Biochemist: This site poses a mixed chemical problem. Acidic and basic side chains sit close together on the target, with greasy patches and a tyrosine between them. A binder has to match each charge with its opposite and still bury some hydrophobic surface. The target is a type II toxin-antitoxin system HicB family antitoxin from the Bacteroidota/Chlorobiota group, and the binder is a nanobody.

Target sequence: MKKNLRYYLSLNYPIHVERMKDGMYCASISLVRGCKGYATDIAQAVEELQGVKESLFELMMEQGKTIPEPTVHLEIPVREFERLPSRKRLGRFVKTAV
Starting nanobody: QVQLQESGGGLVQAGGSLRLSCAASGRTSRIKTMGWFRQAPGKEREFVAAIILDTGRTYDADSVKGRFAISRDNAKNTVYLQMNSLKPEDTAVYYCAAMRYVANEFEAEFFAYWGQGTQVTVSS

The two are predicted to dock like this:
Amino acid sequence: MKKNLRYYLSLNYPIHVERMKDGMYCASISLVRGCKGYATDIAQAVEELQGVKESLFELMMEQGKTIPEPTVHLEIPVREFERLPSRKRLGRFVKTAV
Amino acid sequence: QVQLQESGGGLVQAGGSLRLSCAASGRTSRIKTMGWFRQAPGKEREFVAAIILDTGRTYDADSVKGRFAISRDNAKNTVYLQMNSLKPEDTAVYYCAAMRYVANEFEAEFFAYWGQGTQVTVSS
């Protein structure tokens, strides 16, 4: 199955929002370089980000680049993780690399 | 779908001036940002200046700040690079480029459309 633009746009990318020194907000998808939107309020910055995401993902596909896919990151102490009722289902998201 | 054509390059003595033009044609409604890059022989392509077409906000590389000015004429789908106080180290092929979105970071990989380039040579 070939992943198209619609596939990538449907993924849930984590968004970082930061208030800048000049009072502007920057909404970004840090997983993808340069994927940032700027506005005077948070909602508009996120809206700008969505337009940038669409344009940039389209460009990356035209360039033959791989678009990174989001993963779930949970930072849970291993001891507390073993106590979770659904630990088997969550275990598939745990990376054991040192 | 978008074509960019540079003009105005040439040979100039140090301290002189040139004005580069870049005319956009085709589906120009897709373009939100235009800019200039340059590449000297044996060097990586480097950002020179950019302009946000809707607002006219400009950005300059530190190496050209105060000497080069980017401007636009949206009615003609054209941007200009006024180059003053030229130095031999400004010698390069100058490329017009365009981006589909508004940005404040201008790495070459973010630009979708590129011109063929125009040579600028500054003699000492």
């Amino acid at each position: 199955m070939k992943k198209n633009l619609r596939y990538y746009l449907s993924l849930n990318y984590p968004i970082h929002v930061e208030r800048m020194k000049d009072g502007m907000y920057c909404a970004s998808i840090s997983l993808v370089r340069g994927c940032k939107g700027y506005a005077t309020d948070i909602a508009q910055a996120v809206e700008e980000l969505q337009g940038v995401k669409e344009s940039l993902f389209e460009l990356m596909m035209e360039q033959g680049k791989t678009i990174p896919e989001p993963t779930v990151h949970l930072e849970i102490p291993v001891r507390e993780f073993e106590r979770l009722p659904s630990r088997k289902r969550l275990g598939r998201f745990v990376k054991t690399a040192v | 779908q978008v074509q960019l054509q540079e003009s105005g390059g040439g040979l100039v003595q140090a301290g002189g001036s040139l004005r580069l033009s870049c005319a956009a044609s085709g589906r120009t409604s897709r373009i939100k940002t235009m800019g200039w890059f340059r590449q000297a022989p044996g060097k990586e392509r480097e950002f020179v200046a950019a302009i946000i077409l809707d607002t006219g906000r400009t950005y300059d590389a530190d190496s050209v700040k105060g000497r080069f000015a980017i401007s636009r004429d949206n009615a003609k789908n054209t941007v200009y690079l006024q180059m003053n106080s030229l130095k031999p180290e400004d010698t390069a092929v100058y490329y017009c480029a365009a981006m589909r979105y508004v940005a404040n970071e201008f790495e070459a990989e973010f630009f979708a459309y590129w011109g063929q380039g125009t040579q600028v040579t500054v003699s000492s």

Structural biologist: Numbering runs sequentially along each chain as shown, not by an antibody scheme. Everything we discuss, structures and binding effects alike, comes from computer prediction; nothing has been measured. In the starting model, the nanobody's third loop, CDR3, does most of the work. Its Arg100 faces the target's Glu58 and Glu62, while its acidic residues face the target's Arg33, Lys36 and Lys65. Arg30, in CDR1, also pairs with target Glu58. This design is our first baseline.

Biochemist: Take CDR2 first. What does the mutation D54S do?

Structural biologist: It ranks about level with the baseline, which stays as it is. Binder Asp54 has no steady contact with the target, and neither does Ser54. Swapping a charged side chain for a small polar one probably matters little where nothing on the target answers it.

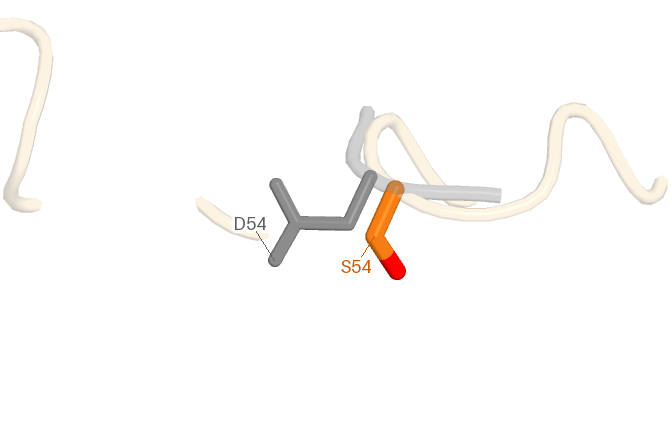
D54S in close-up, with the old side chain gray and the new one orange; no target residue, which would be blue, is close enough to be drawn. Dashes in these pictures mark polar contacts in a single prediction; the description keeps to bonds found in a majority of the models.

Biochemist: Now the far end of CDR3. How does F111S compare?

Structural biologist: This mutant ranks far worse, so the baseline is kept. Binder Phe111 only grazes the target's Leu59 and Gln63, and the model settles on no reliable placement for the serine version. So slight a contact doesn't explain so large a drop. Perhaps the big hydrophobic ring helps hold the loop in shape, but that is an inference.

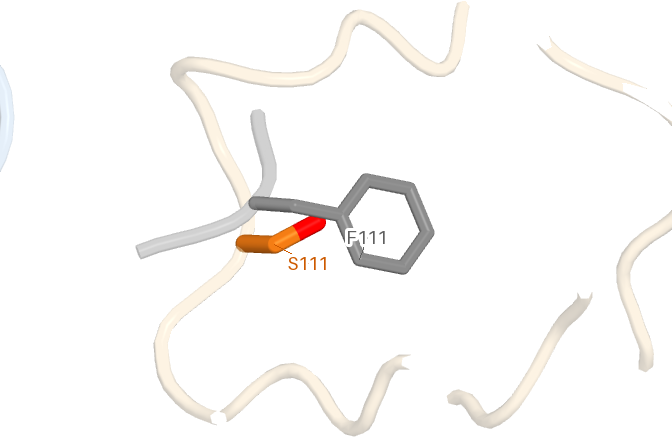
F111S in close-up, with no target residue near enough to be drawn.

Biochemist: And R100H, near the start of CDR3?

Structural biologist: It is expected to hurt badly, and the baseline doesn't change. Arg100 forms salt bridges with the target's Glu58 and Glu62. Histidine is mostly neutral at physiological pH, so it likely answers those two acids poorly. The mutant's predicted pose is too uncertain to show what replaces them.

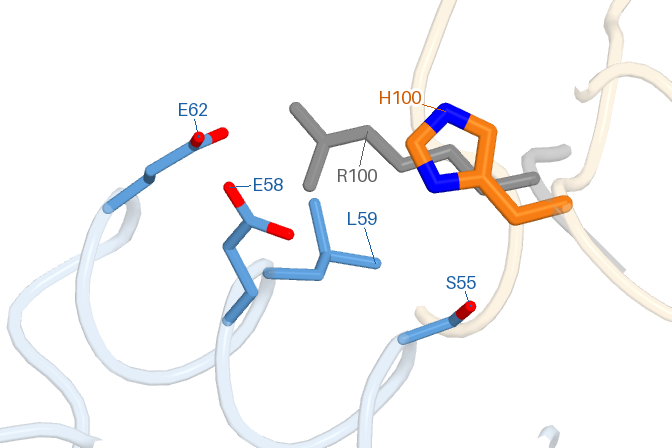
R100H in close-up, with the target's Ser55, Glu58, Leu59 and Glu62.

Biochemist: Further along CDR3, what about E109V?

Structural biologist: The mutant ranks worse, and the baseline stands. Glu109 makes salt bridges with the target's Arg33 and Lys65, and its backbone hydrogen-bonds to target Gln63. Val109 keeps only loose contact with that neighborhood. The likeliest cost is the lost negative charge between two basic residues.

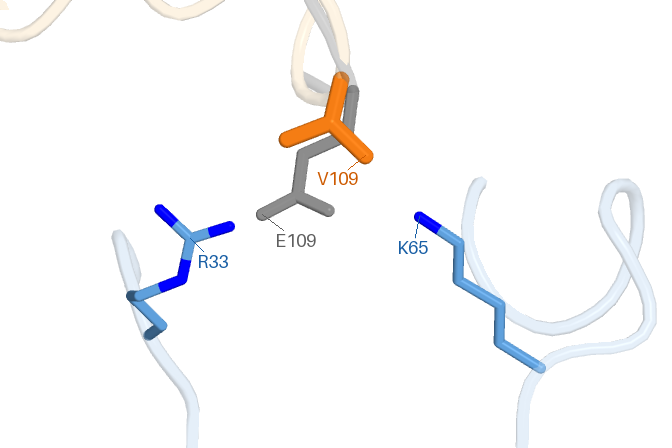
E109V in close-up, with the target's Arg33 and Lys65.

Biochemist: Valine is greasy. Does a small polar residue at the same position, E109S, behave differently?

Structural biologist: No, it also ranks worse, and we keep the baseline. Ser109 loses both salt bridges and the backbone hydrogen bond, leaving faint contact with target Leu59, Gln63 and Lys65. The binder's Ala112 now packs against target Leu59, but that doesn't make up the difference. Being polar is apparently not enough here without the charge.

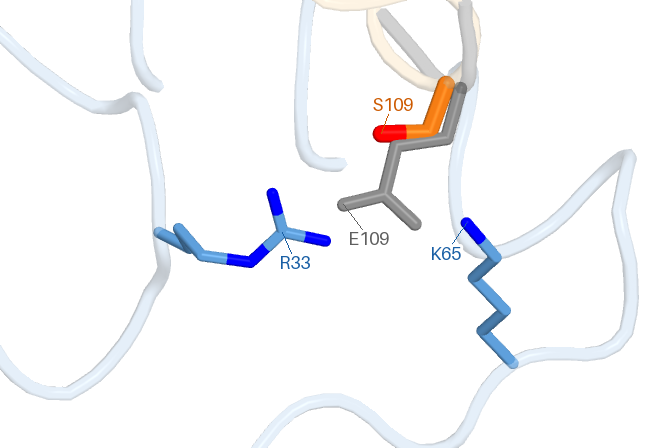
E109S in close-up, with the target's Arg33 and Lys65.

Biochemist: Next door, F110M trades an aromatic ring for a flexible hydrophobic chain. What happens?

Structural biologist: It ranks far worse than the baseline, which carries on. Phe110 lies against the target's Arg33 and Gly34. With methionine, the prediction no longer commits to a binding pose, so there are no new contacts to compare. Since methionine is also hydrophobic, the flat ring itself may be what matters.

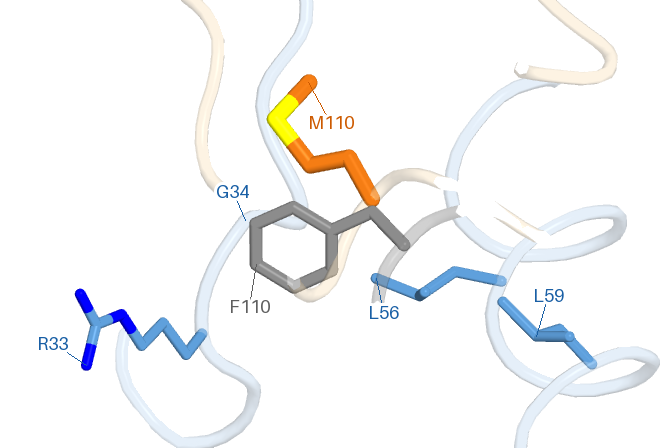
F110M in close-up, with the target's Arg33, Gly34, Leu56 and Leu59.

Biochemist: Back to position 109, with a larger hydrophobic residue: E109I?

Structural biologist: Predicted binding is worse again, and the baseline holds. Ile109 gives up the salt bridges to target Arg33 and Lys65 and the backbone hydrogen bond to Gln63. Binder Ala112 gains packing on target Leu59, while binder Tyr101 loses its packing on target Ser55. As with valine and serine, the missing charge is the simplest explanation.

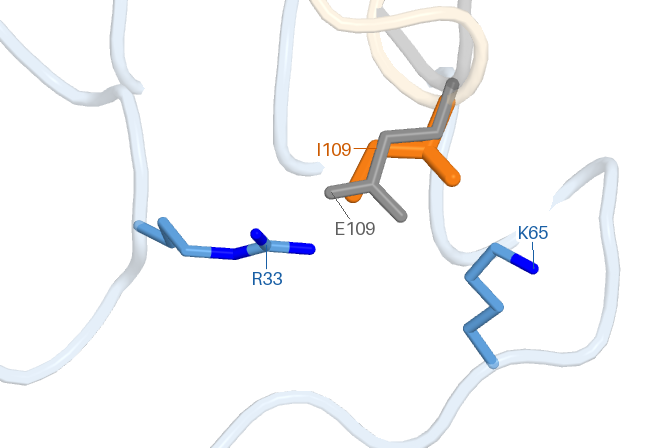
E109I in close-up, with the target's Arg33 and Lys65.

Biochemist: Position 111 has seen serine. What if it carries a charge, as in F111D?

Structural biologist: That ranks far worse, so the baseline remains. Phe111 had only marginal contact with target Leu59 and Gln63, and the aspartate version has no dependable pose. The contacts again fail to explain the size of the loss. Both replacements are small and polar, which fits a need for hydrophobic bulk.

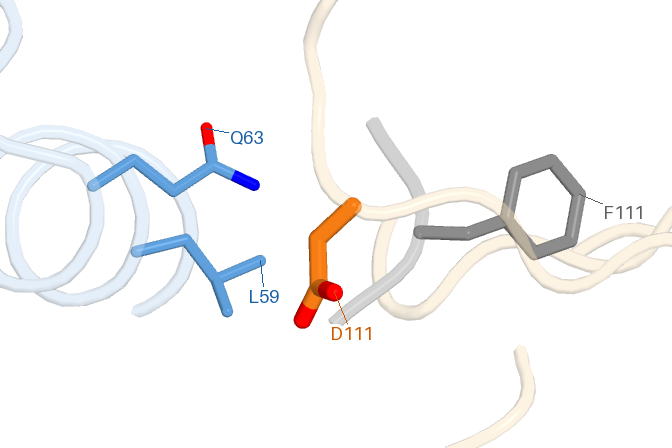
F111D in close-up, with the target's Leu59 and Gln63.

Biochemist: F110Y keeps the ring and adds only a hydroxyl. How does that mutant fare?

Structural biologist: It is expected to hurt a great deal, and the baseline is unchanged. Phe110 packs on target Arg33 and Gly34, but the tyrosine mutant gives no trustworthy placement. The added hydroxyl may be unwelcome in a spot that suits a plain ring. That is a guess, because the new contacts can't be read.

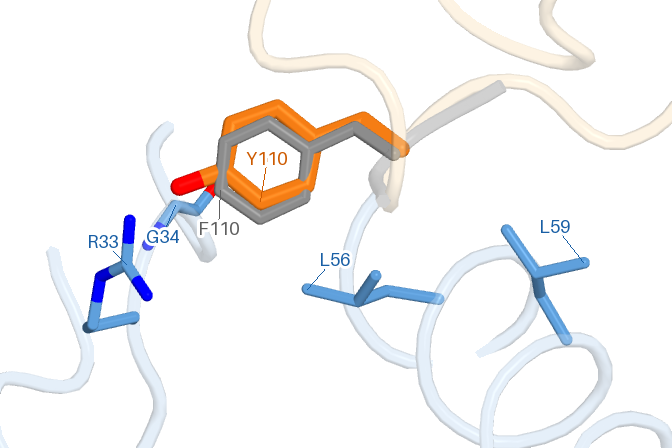
F110Y in close-up, with the target's Arg33, Gly34, Leu56 and Leu59.

Biochemist: At position 100, would a small polar residue do? The mutation is R100T.

Structural biologist: It ranks worse, and the baseline stays. Thr100 forms a hydrogen bond with target Ser55 but gives up the salt bridges to Glu58 and Glu62. Elsewhere, binder Arg57 in CDR2 picks up a salt bridge with target Asp22. Losing the positive charge is a likely cause, as with histidine, though that doesn't tell us why histidine falls further.

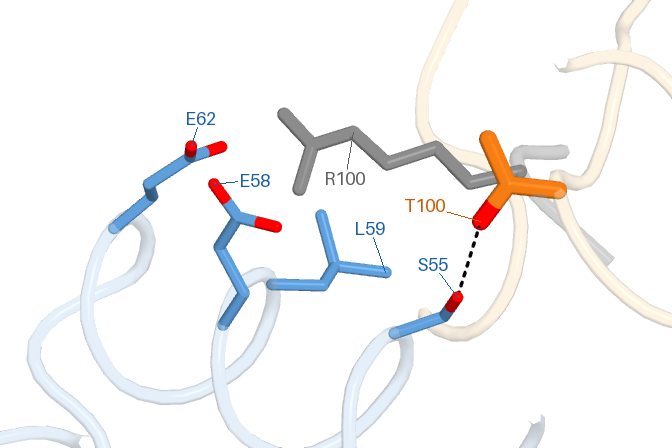
R100T in close-up, with the target's Ser55, Glu58, Leu59 and Glu62.

Biochemist: Now three CDR3 mutations together: N104W, E107W and E109L.

Structural biologist: The triple mutant ranks far worse, and the baseline is kept. Before the change, Asn104 hydrogen-bonds to and packs on target Tyr38, Glu107 pairs with target Arg33, and Glu109 pairs with Arg33 and Lys65. Afterwards no pose is reliable. Removing two acids that face basic residues probably hurts, but the shares can't be divided among the three.

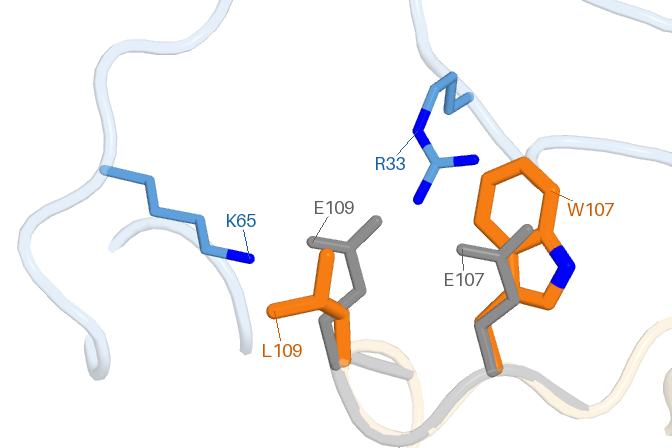
E107W and E109L in close-up, the variant laid onto the earlier design's pose, with the target's Arg33 and Lys65.

Biochemist: Y101F, early in CDR3, removes just one hydroxyl. What is its effect?

Structural biologist: It ranks better and becomes the new baseline. Phe101 packs on the target's Val52, Ser55 and Leu56, just as Tyr101 did. The gain comes even though binder Arg100 loses its salt bridge with target Glu58, keeping the one with Glu62. A less polar ring may simply suit this largely hydrophobic patch.

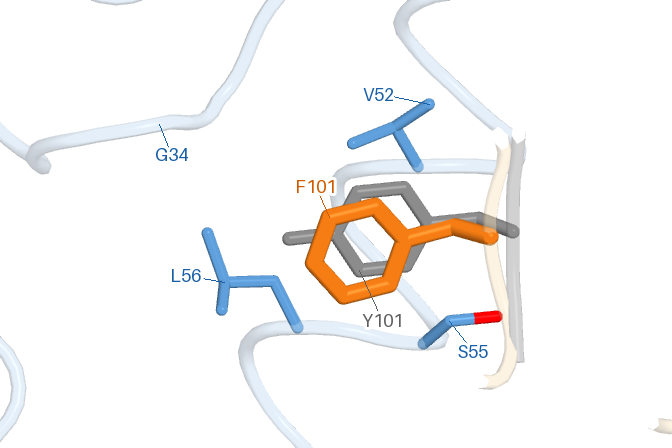
Y101F in close-up, with the target's Gly34, Val52, Ser55 and Leu56.

Biochemist: On that baseline, D54S returns, joined by A103S and E107D in CDR3. What does the set do?

Structural biologist: Together they are expected to help, and this mutant is the new baseline. Positions 54 and 103 have no steady target contact before or after. Asp107 keeps the salt bridge that Glu107 made with target Arg33, as its retained charge would suggest. The backbone of binder Arg100 gains a hydrogen bond to target Ser55, and binder Phe110 now also packs on target Leu56. Which mutation brings the gain can't be told.

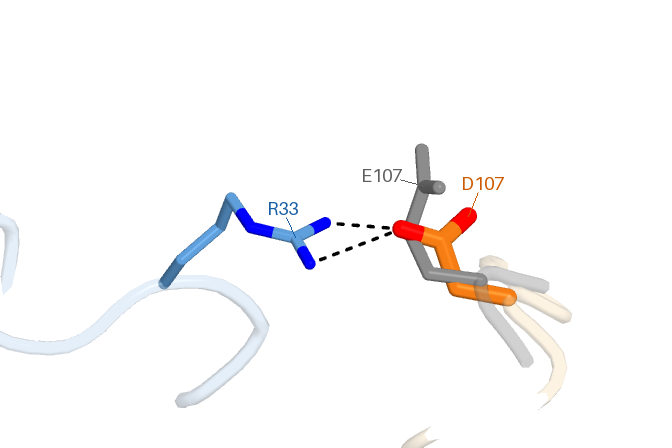
E107D in close-up, with the target's Arg33.

Biochemist: N104M, in the middle of CDR3, swaps a polar side chain for a hydrophobic one. Where does it rank?

Structural biologist: It ranks better, so it is carried forward as the baseline. Asn104 hydrogen-bonded to target Tyr38 and packed on it. Met104 drops the hydrogen bond, still packs on Tyr38, and adds target Met20. The extra hydrophobic contact plausibly outweighs the lost polar one.

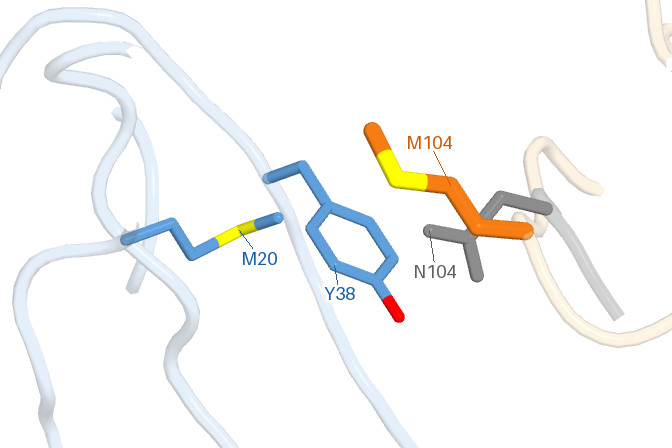
N104M in close-up, with the target's Met20 and Tyr38.

Biochemist: Does its neighbor follow the same logic? That mutation is E105F.

Structural biologist: No, it ranks far worse, and the baseline stands. Glu105 both packs on target Lys36 and forms a salt bridge with it. Phe105 packs on Lys36 and Gly34 but can't pair with the lysine's charge. Binder Met104 also loses target Met20, and binder Phe110 loses target Gly34. The missing negative charge is probably a large part of the cost.

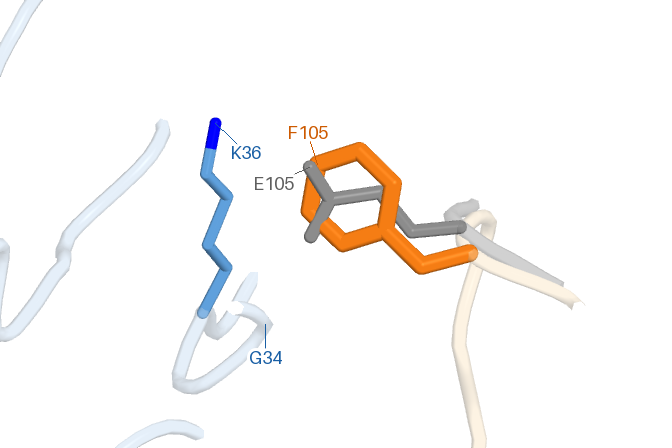
E105F in close-up, with the target's Gly34 and Lys36.

Biochemist: Consider another triple in CDR3: R100Y, F101L and E109Y.

Structural biologist: This mutant ranks far worse, leaving the baseline alone. It removes the Arg100 salt bridge with target Glu62, the Phe101 ring on Val52, Ser55 and Leu56, and the Glu109 pairing with Arg33 and Lys65. No pose is firm enough to show replacements. Losing charge at both 100 and 109 likely contributes, but leucine's part at 101 can't be isolated.

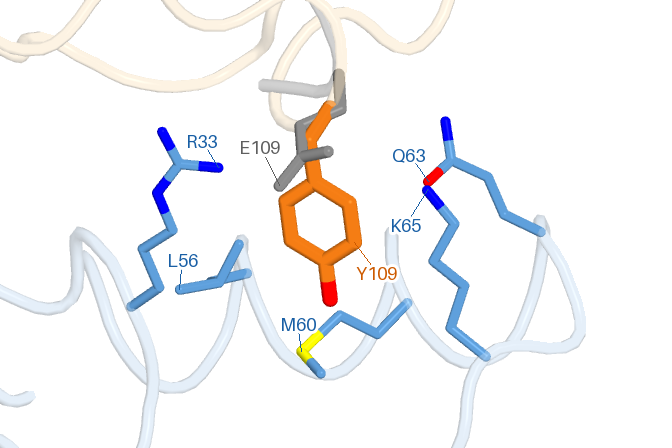
E109Y in close-up, with the target's Arg33, Leu56, Met60, Gln63 and Lys65.

Biochemist: R100H and F110Y now come together, with A112G added. What is the result?

Structural biologist: The combination ranks far worse than the baseline, which stays. His100 loses the salt bridge with target Glu62 and merely brushes Ser55. Tyr110 still packs on target Arg33 and Gly34 but loses Leu56. Residue 112 touches target Leu59 only lightly either way, and binder Met104 loses target Met20. Both R100H and F110Y also rank far worse alone in the earlier background, so either could account for the drop.

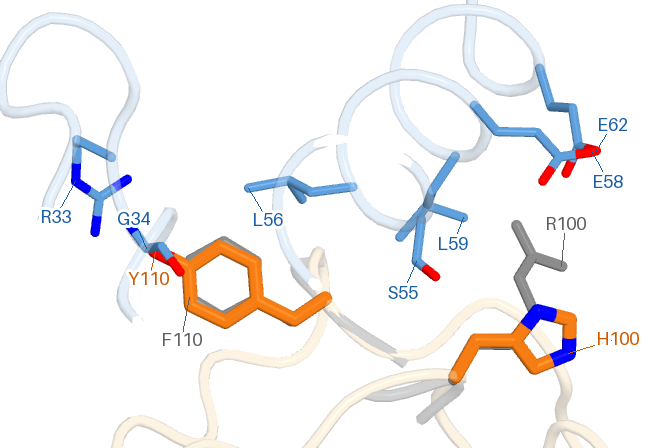
R100H and F110Y in close-up, with the target's Arg33, Gly34, Ser55, Leu56, Glu58, Leu59 and Glu62.

Biochemist: What about F101H, E109T and F110M in one mutant?

Structural biologist: It is expected to hurt severely, and the baseline doesn't move. His101 and Met110 both lose target Leu56, and Met110 loses Arg33 as well. Thr109 loses its salt bridges and backbone hydrogen bond. Binder Arg100 regains target Glu58 and Ala112 packs on Leu59, yet neither rescues the design. Weaker hydrophobic packing and a lost charge both fit, without separating the three mutations.

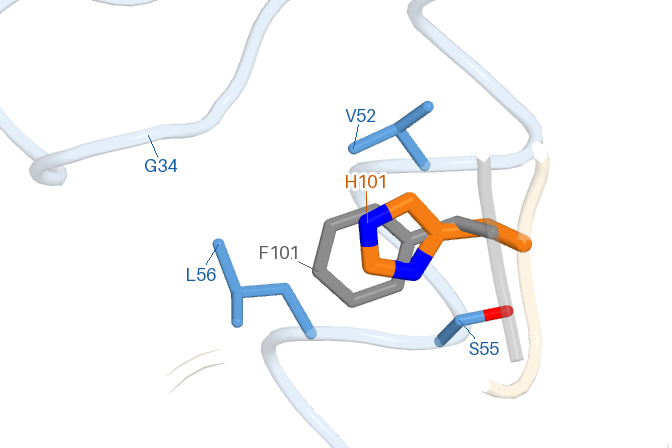
F101H in close-up, with the target's Gly34, Val52, Ser55 and Leu56.

Biochemist: And R100D, F101Y and M104P, again all in CDR3?

Structural biologist: That mutant ranks far worse, and the baseline is retained. Asp100 puts a negative charge where Arg100 had paired with target Glu62, so repulsion is a reasonable suspicion. The mutant also restores Tyr101 and removes the methionine that packed on target Met20 and Tyr38. With no settled pose, the blame can't be apportioned.

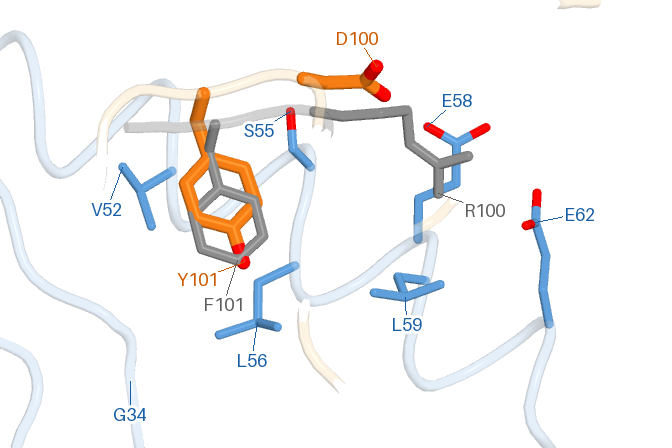
R100D and F101Y in close-up, with the target's Gly34, Val52, Ser55, Leu56, Glu58, Leu59 and Glu62.

Biochemist: Which design is the overall best, then, and what does it carry?

Structural biologist: The baseline set by N104M. It carries D54S, Y101F, A103S, N104M and E107D, and is predicted to rank far better than the start. Its modelled interface is confident, and includes a salt bridge between binder Arg57 and target Asp22.

Final nanobody: QVQLQESGGGLVQAGGSLRLSCAASGRTSRIKTMGWFRQAPGKEREFVAAIILSTGRTYDADSVKGRFAISRDNAKNTVYLQMNSLKPEDTAVYYCAAMRFVSMEFDAEFFAYWGQGTQVTVSS

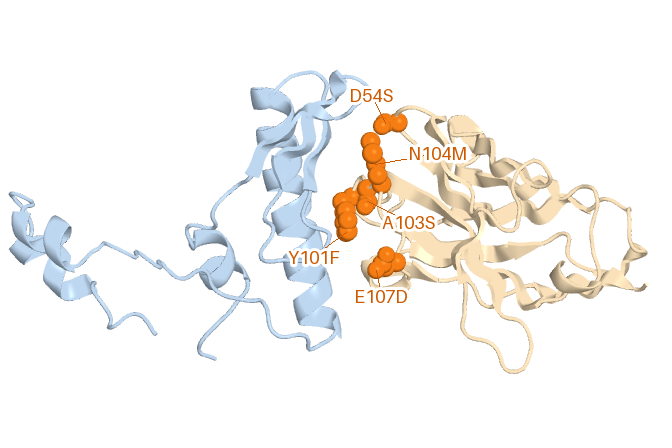
The whole final complex, target pale blue and nanobody pale orange, with the side chains that differ from the start as orange spheres.

Biochemist: So what does this target want from a binder?

Structural biologist: The predictions favor charge matching around a hydrophobic core. Position 100 favors arginine, facing the target's acidic Glu62; neutral histidine and threonine both rank worse alone. Position 109 favors glutamate between Arg33 and Lys65, since valine, serine and isoleucine all rank worse. Glutamate also looks best at 105, opposite Lys36, though only phenylalanine is tried there. At 107 an acid facing Arg33 seems suitable: aspartate sits in a mutant that ranks better, but not alone.

Biochemist: And the hydrophobic positions?

Structural biologist: Phenylalanine is favored at 101, against Val52, Ser55 and Leu56, and at 110, against Arg33, Gly34 and Leu56. At 110, even tyrosine or methionine is expected to hurt badly. Methionine suits 104, beside Met20 and Tyr38; tryptophan and proline appear there only in mixed mutants, so their own effects stay open. Phe111 is best kept, although its contacts don't show why. The main things to avoid are neutralizing the charged positions and putting small polar residues at 111.